Biochemist: What is the target, and how does the starting design sit on it?

The target, a universal stress protein family member from Fulvivirga: MKKILVPVDFSRQAAYALEFAVDLAKKIKTRIDVLHVVEFPVGTTIDPVGLPVPTQLDADFLDVLKENAEKRMTTFLKKVPEDINTKRKVDVGNPYINITEYITEEDIDLVVMGTKGASGLKEFFIGSNAEKVVRMARCPVITMHEKPKANDIKDIVFATDFEDPSEELITELKRLQKLLDARLHLLRVNTPNNFERDRVAKPALEKTAKRYMLKDYTINIYNDVYEDQGILSFAQDIGADMIALGTHGRTGIKHLISGSIAEDLVNHATQPIWTYHIPKKK

The starting design, a 70-residue minibinder: MISLVEELGENEFLIIYKKGNRLTIVYQPNPREFISIKQPTTMSDEKFKEFLKEVKKNPREFVEYMFFNR

The two are predicted to dock like this:
Amino acid sequence: MKKILVPVDFSRQAAYALEFAVDLAKKIKTRIDVLHVVEFPVGTTIDPVGLPVPTQLDADFLDVLKENAEKRMTTFLKKVPEDINTKRKVDVGNPYINITEYITEEDIDLVVMGTKGASGLKEFFIGSNAEKVVRMARCPVITMHEKPKANDIKDIVFATDFEDPSEELITELKRLQKLLDARLHLLRVNTPNNFERDRVAKPALEKTAKRYMLKDYTINIYNDVYEDQGILSFAQDIGADMIALGTHGRTGIKHLISGSIAEDLVNHATQPIWTYHIPKKK
Amino acid sequence: MISLVEELGENEFLIIYKKGNRLTIVYQPNPREFISIKQPTTMSDEKFKEFLKEVKKNPREFVEYMFFNR
């Protein structure tokens, strides 16, 4: 793992994400890239008669926004220790598009980001950029809603159906486990529409774990009405510190919408959520 | 260009700048939206700096006055 991206909107949640990335960088040699994207606001201008007129963004206003963003970035980064290798950038554009392009252009290995953003319009903004990044990123994404303690992550729930997980997913999961020095709690959630008996499911989970040479893990089956509820309830029951999710091309069909469970967890979980979405094979 | 950027709340801004004879006052309730007032001005740069100092004393009250009939 060589490069971590922290997209920031200067919210508390973005500060939590940066703190977490710094804690990871203390454990491994990695560069932290901090990216802020100044959005194109839409608005109205009140003319001298007092009538509202739809307004295009002018160059002077954009210059003020960019200058302010650079000042805010400087302040935001003051808490980062000087021995941490950091790269900063202020872009103008669409946060989702610019983040996605940055991941590809800079070969980012991990994204760490806060949820709910800093727009002040939580209903409008919640899940918007984070949900899109989680669905479309070509690397793992860690999202967080509350302040995590990176050195205190010892129990990770990994939820999957284990019906042929991709080798890419397991490779990244092992990397996460080693990075955090954590135990994996492998979880299958039984639902009414996707039920399997313990005497079939547990051996299948164990076979998969041994096939991929997983270490320091447990095998768990949890019954619930919905998969996302089952994942949340199990994680709460065992006091898990993180939830890990992945999809791969052959199993994405079992979920109603690829990434919909990840979206629900990102919006509702109190734990950090690690996601890795692997595109389906053509 | 002389400007004021005053944070009223998390990602909520009052922005004021002058270019030549035009004064622009912007209320940005969040990063995606704004309302602006553009009007002519005869203020010198020195008078404009004094104006900004007065606004900075209570920027929320200024926004309420300029945009919300208070």

Structural biologist: Every structure and outcome here is a computed prediction, and none comes from a binding assay. The binder's fourth strand runs alongside the target strand from V42 to I46, with binder R32, F34 and S36 making backbone hydrogen bonds to it. The rest of the binder's sheet faces the target's helical residues D60, F61, N68 and R72, while a binder loop reaches target D9, S11 and R12.

Biochemist: What does R32->Y do?

Structural biologist: Binder R32, in the loop before strand 4, forms a salt bridge with target E39, leans on F125 and hydrogen-bonds to the V42 backbone. With tyrosine, the design ranks worse. The backbone bond and some E39 contact survive, but the salt bridge and F125 contact go. Binder E10 also leaves target S11, and binder N11 loses its bond to target D9. A rigid ring may fit poorly here and unsettle the neighbouring loop.

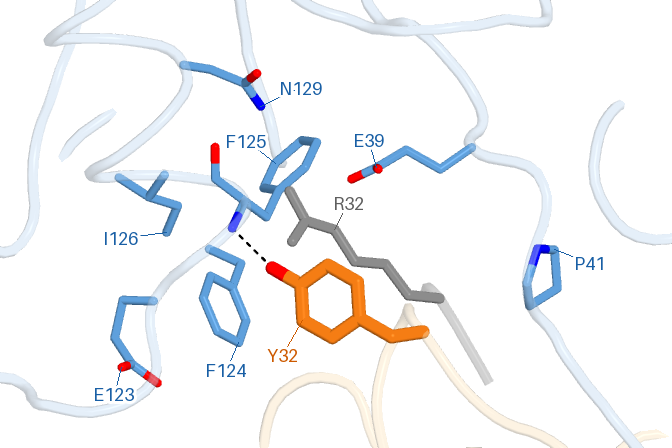
R32->Y near target E39 and F125, with the old side chain in gray, the new one in orange and target residues in blue. These views use one predicted model apiece and draw its polar contacts as dashes; the text goes by what most predictions agree on, which may be fewer bonds.

Biochemist: And I35->V?

Structural biologist: Binder I35, on strand 4, rests against target I46. The design ranks about the same, so isoleucine stays. Valine still reaches I46, suggesting that the extra carbon contributes little.

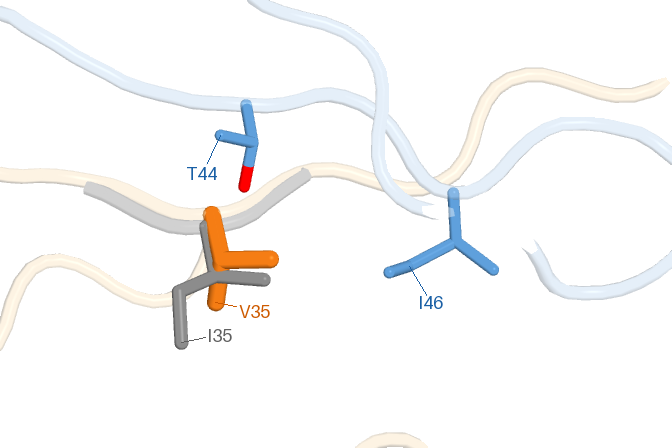
I35->V beside target T44 and I46.

Biochemist: How does V5->D fare?

Structural biologist: Binder V5, on strand 1, lies against target N68. The modelled interaction gets weaker. Aspartate still touches N68, so the contacts don't explain the drop. Possibly its charge is costly to shield from water, or the strand suffers, since aspartate favors sheets much less than valine does.

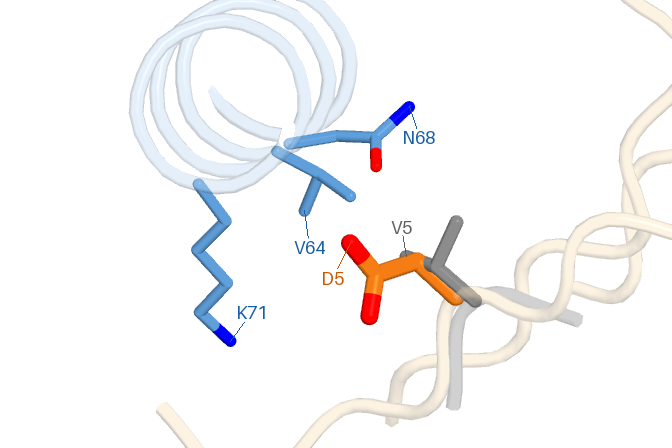
V5->D with target V64, N68 and K71.

Biochemist: What about E10->Y, F13->N and V26->M together?

Structural biologist: Binder E10, in a loop, touches target S11 and hydrogen-bonds to the R12 backbone. F13 on strand 2 lies against target R72, and V26 on strand 3 against target F61. This design is far inferior by the score. The prediction cannot place the binder reliably, so there are no new contacts to read. Losing a charge, removing a ring and lengthening a side chain could each matter.

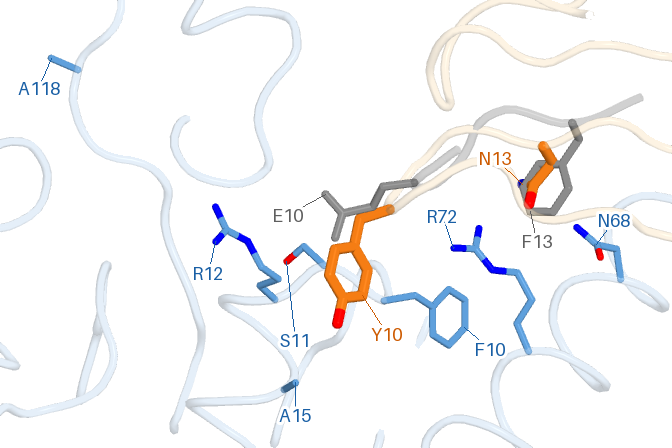
E10->Y and F13->N near target S11, R12 and R72.

Biochemist: What happens with K19->A?

Structural biologist: Binder K19, on strand 2, sits against target D60 and forms a salt bridge with it. The ranking is essentially unchanged, and the edit is not kept. Alanine only grazes D60, so the bridge seems dispensable, as often happens when water competes for the charges.

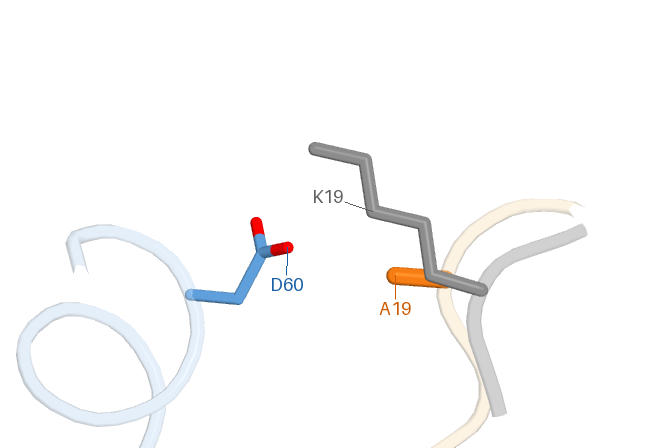
K19->A opposite target D60.

Biochemist: And Q28->N with E33->D and F34->Y?

Structural biologist: Binder Q28, on strand 3, brushes target P41 and L65, and E33, on strand 4, brushes P41 and V42. F34 nestles among target P41, V42, G43, T55 and F61, and bonds through its backbone to V42 and T44. The design ranks far worse, with no trustworthy arrangement of the complex. An added hydroxyl may be hard to accommodate around F34, but the shortened side chains could also be responsible.

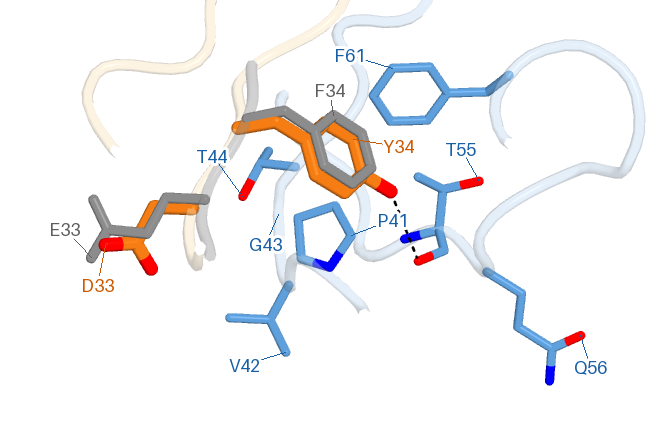
F34->Y and E33->D near target P41, V42, G43, T55 and F61.

Biochemist: Suppose F34->Y comes with F13->Y and S36->T?

Structural biologist: Binder F34 occupies that same site, and F13 meets target R72. S36, on strand 4, makes backbone bonds to target T44 and I46 and a hydrogen bond to T45. The modelled interaction gets much weaker, and the binder's position is uncertain. F34->Y is shared with the previous design, which makes it a suspect without isolating it.

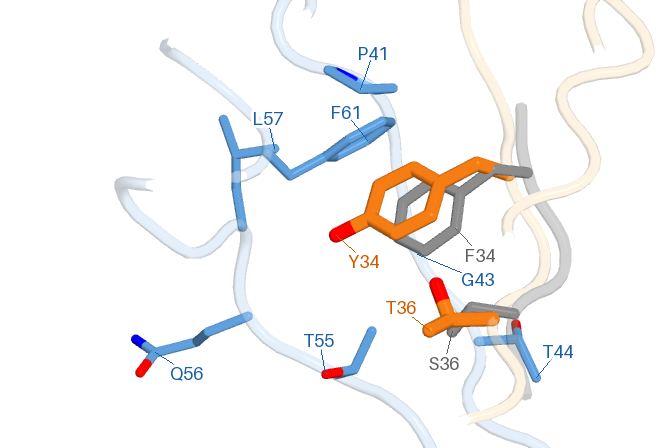
F34->Y and S36->T with target P41, T44, T45 and F61.

Biochemist: What does P31->M do alone?

Structural biologist: Binder P31, in the loop before strand 4, has only glancing contact with target E39 and P41. The design is far inferior by the score and has no dependable docking. Such light contacts don't account for that. Proline restricts the backbone, so it may shape the loop that presents R32 and F34.

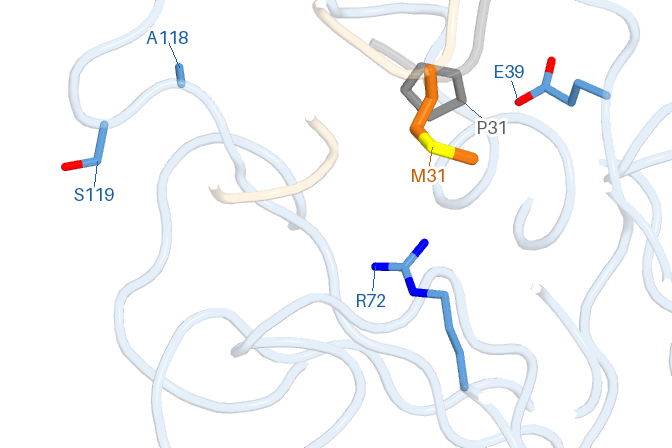
P31->M near target E39, R72, A118 and S119.

Biochemist: And V26->F?

Structural biologist: Binder V26 presses against target F61. With phenylalanine the design ranks far worse, and no convincing binding position emerges. Binder I15, Y17 and F34 already gather around F61, so there is probably no room for another ring.

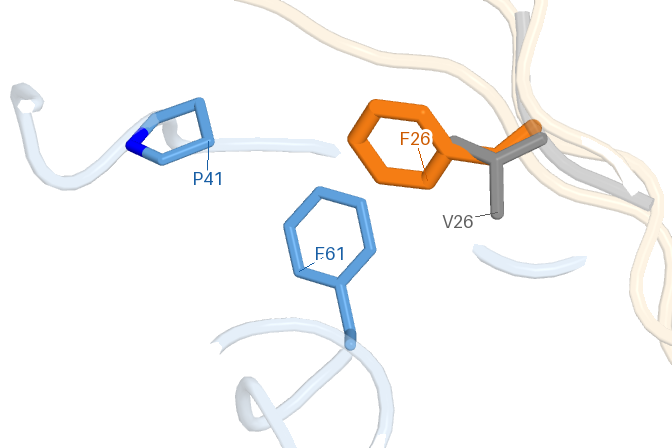
V26->F facing target P41 and F61.

Biochemist: How about V26->Y, E33->K and K38->R?

Structural biologist: Binder V26 meets target F61, and E33 skims P41 and V42. K38, on strand 4, touches target T45 and forms a salt bridge with D58. The design is inferior by the score, and its placement is unreliable. Crowding at position 26 would fit the methionine and phenylalanine designs too, though the other edits cannot be cleared.

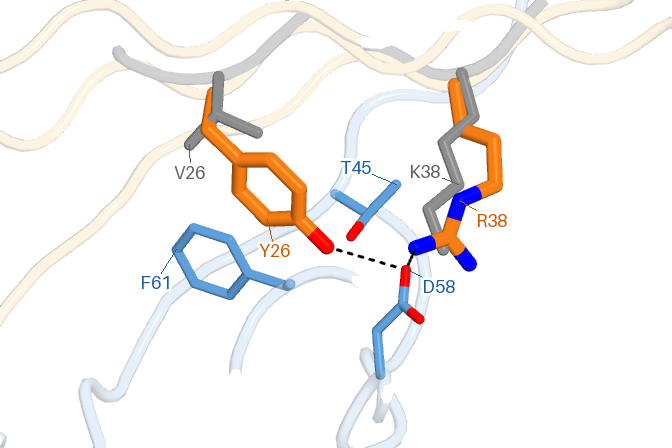
K38->R and V26->Y with target T45, D58 and F61.

Biochemist: What about R32->K?

Structural biologist: Binder R32 has its salt bridge to target E39, its F125 contact and its backbone bond to V42. The design comes out level, so arginine remains. Lysine keeps the backbone bond and touches E39, but loses the bridge and F125. Tyrosine lost those too, so its drop more likely reflects its shape, its lack of charge or the disturbed loop.

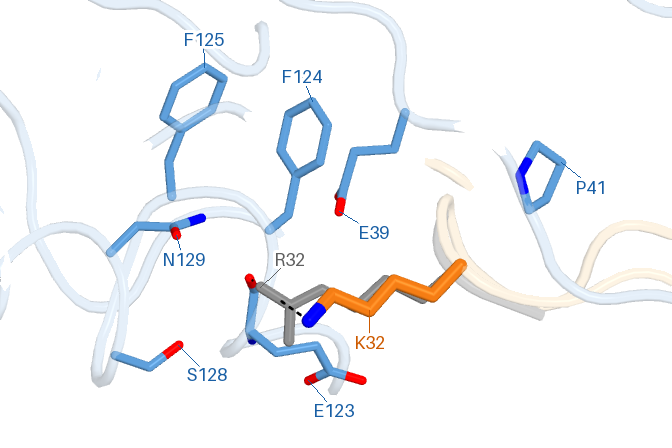
R32->K near target E39 and F125.

Biochemist: And I35->L?

Structural biologist: This again replaces the binder residue lying against target I46. The modelled interaction holds steady, and the edit is not adopted. Leucine leaves I46 and only skims T44, so this side-chain contact appears to matter little.

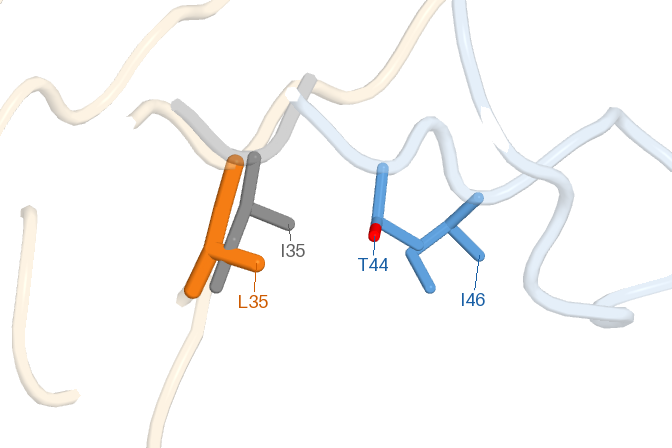
I35->L alongside target T44 and I46.

Biochemist: What comes of E10->R, F13->Y and S36->T?

Structural biologist: Binder E10 engages target S11 and R12, F13 meets R72, and S36 pairs with the target strand. The design ranks far worse, and the prediction settles on no reliable complex. Reversing the charge near target R12 could be unfavorable. However, F13->Y and S36->T also appeared together in an earlier design that fell sharply, so the cause stays open.

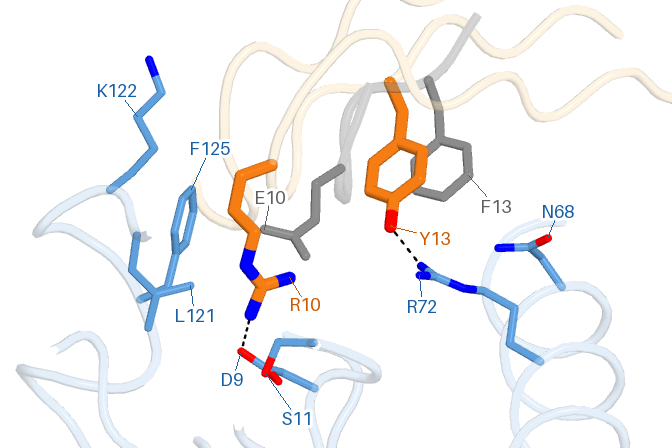
E10->R and F13->Y near target D9, S11 and R72.

Biochemist: What does S36->Q do?

Structural biologist: Binder S36 bonds to the backbone of target T44 and I46, and also to T45. This design is superior by the score and becomes the working design. Glutamine keeps those bonds and also lies against T45, while binder K38 gives up its own T45 contact. The longer side chain probably covers the threonine better while still offering a polar group.

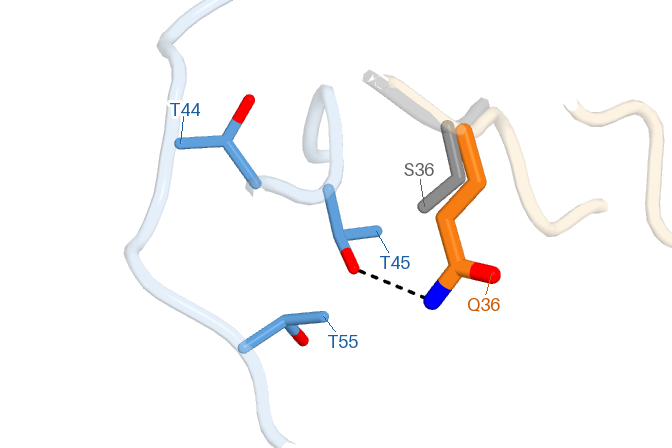
S36->Q with target T44, T45 and T55.

Biochemist: And N11->M on that design?

Structural biologist: Binder N11, in a loop, hydrogen-bonds to target R72 and the D9 backbone. The design ties with the working design, so asparagine stays. Methionine gives up those bonds and settles against target D9, F124 and F125. Binder S3, E10 and N30 gain contacts with target V64, F125 and F124, respectively. The new packing seems to offset the lost bonds and no more.

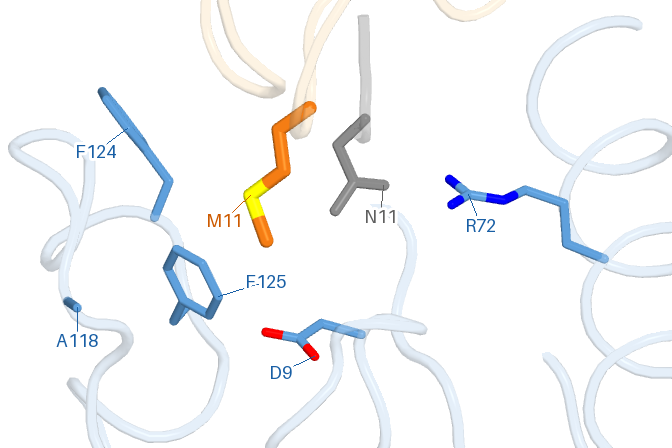
N11->M among target D9, R72, F124 and F125.

Biochemist: How does Q28->M fare?

Structural biologist: Binder Q28 makes only faint contact with target P41 and L65. The modelled interaction gets stronger, and the edit joins Q36 in the working design. Methionine fits against P41, F61 and L65. That patch is nonpolar, so a flexible, greasy side chain of similar length probably suits it better than an amide that needs hydrogen-bond partners.

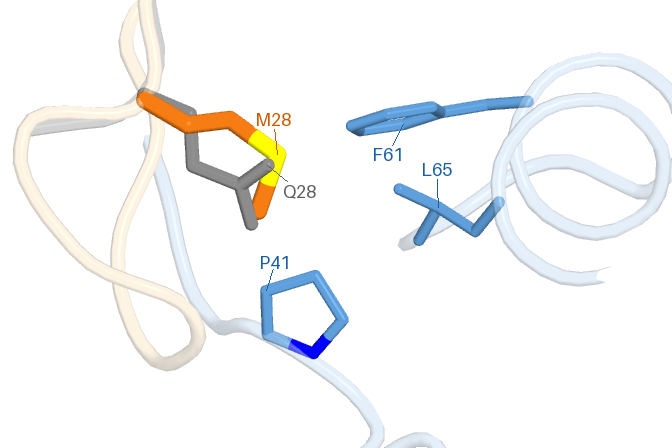
Q28->M facing target P41, F61 and L65.

Biochemist: What about Q39->E, F51->Y and N69->R?

Structural biologist: Binder Q39 is on strand 4, F51 in the first helix and N69 in a loop, and none consistently touches the target. The design ranks better, and all three edits are carried forward. The new residues also make no lasting contact, though binder R32 regains its contact with target F125, which had lapsed in the working design. The effect may come through the binder's fold or charge, but the contacts don't explain it, and no single edit can be credited.

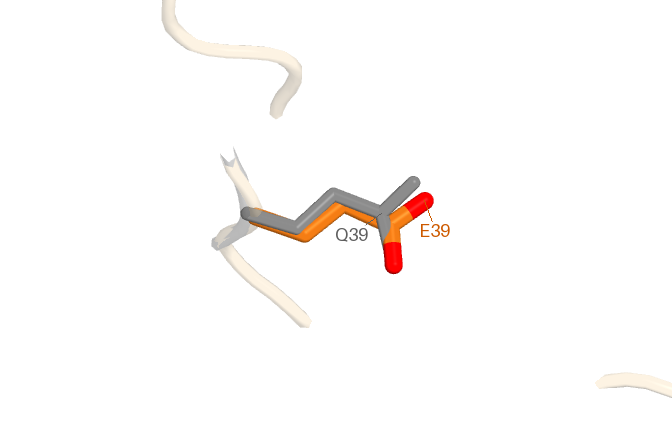
Q39->E on the binder, with no target residue close enough to be drawn.

Biochemist: Which design is best overall?

Structural biologist: That one, carrying Q28->M, S36->Q, Q39->E, F51->Y and N69->R. It ranks far better than the start, and its interface is predicted with confidence.

Its sequence: MISLVEELGENEFLIIYKKGNRLTIVYMPNPREFIQIKEPTTMSDEKFKEYLKEVKKNPREFVEYMFFRR

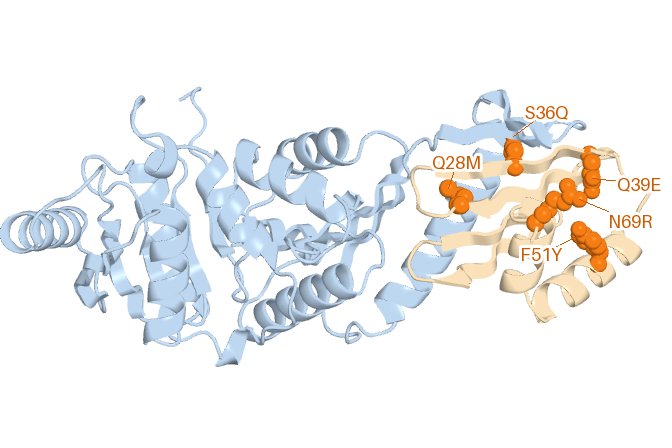
The whole final complex, with the target in pale blue, the binder in pale orange and side chains that differ from the start as orange spheres.

Biochemist: So what does this target want from a binder?

Structural biologist: The predictions favor a strand paired with target V42 to I46 through the backbone of binder positions 32, 34 and 36, with glutamine at 36 covering T45. Beside it, they favor a close nonpolar fit around target P41, F61 and L65: a small side chain at binder 26, methionine at 28 and phenylalanine at 34, although edits to F34 are never isolated. They also favor proline at 31, a flexible, positively charged residue at 32 and valine at 5.

Around that core, binder E7, N11 and F13 meet target R72, E10 reaches R12 and K116, and Y17 and K38 engage D58, though their individual worth is not established. Binder positions 11, 19 and 35 tolerate the substitutions tried alone. The predictions argue against a ring at 26 or 32, aspartate at 5 and replacing P31 with methionine, and they suggest caution with the combinations that alter E10, F13 or F34.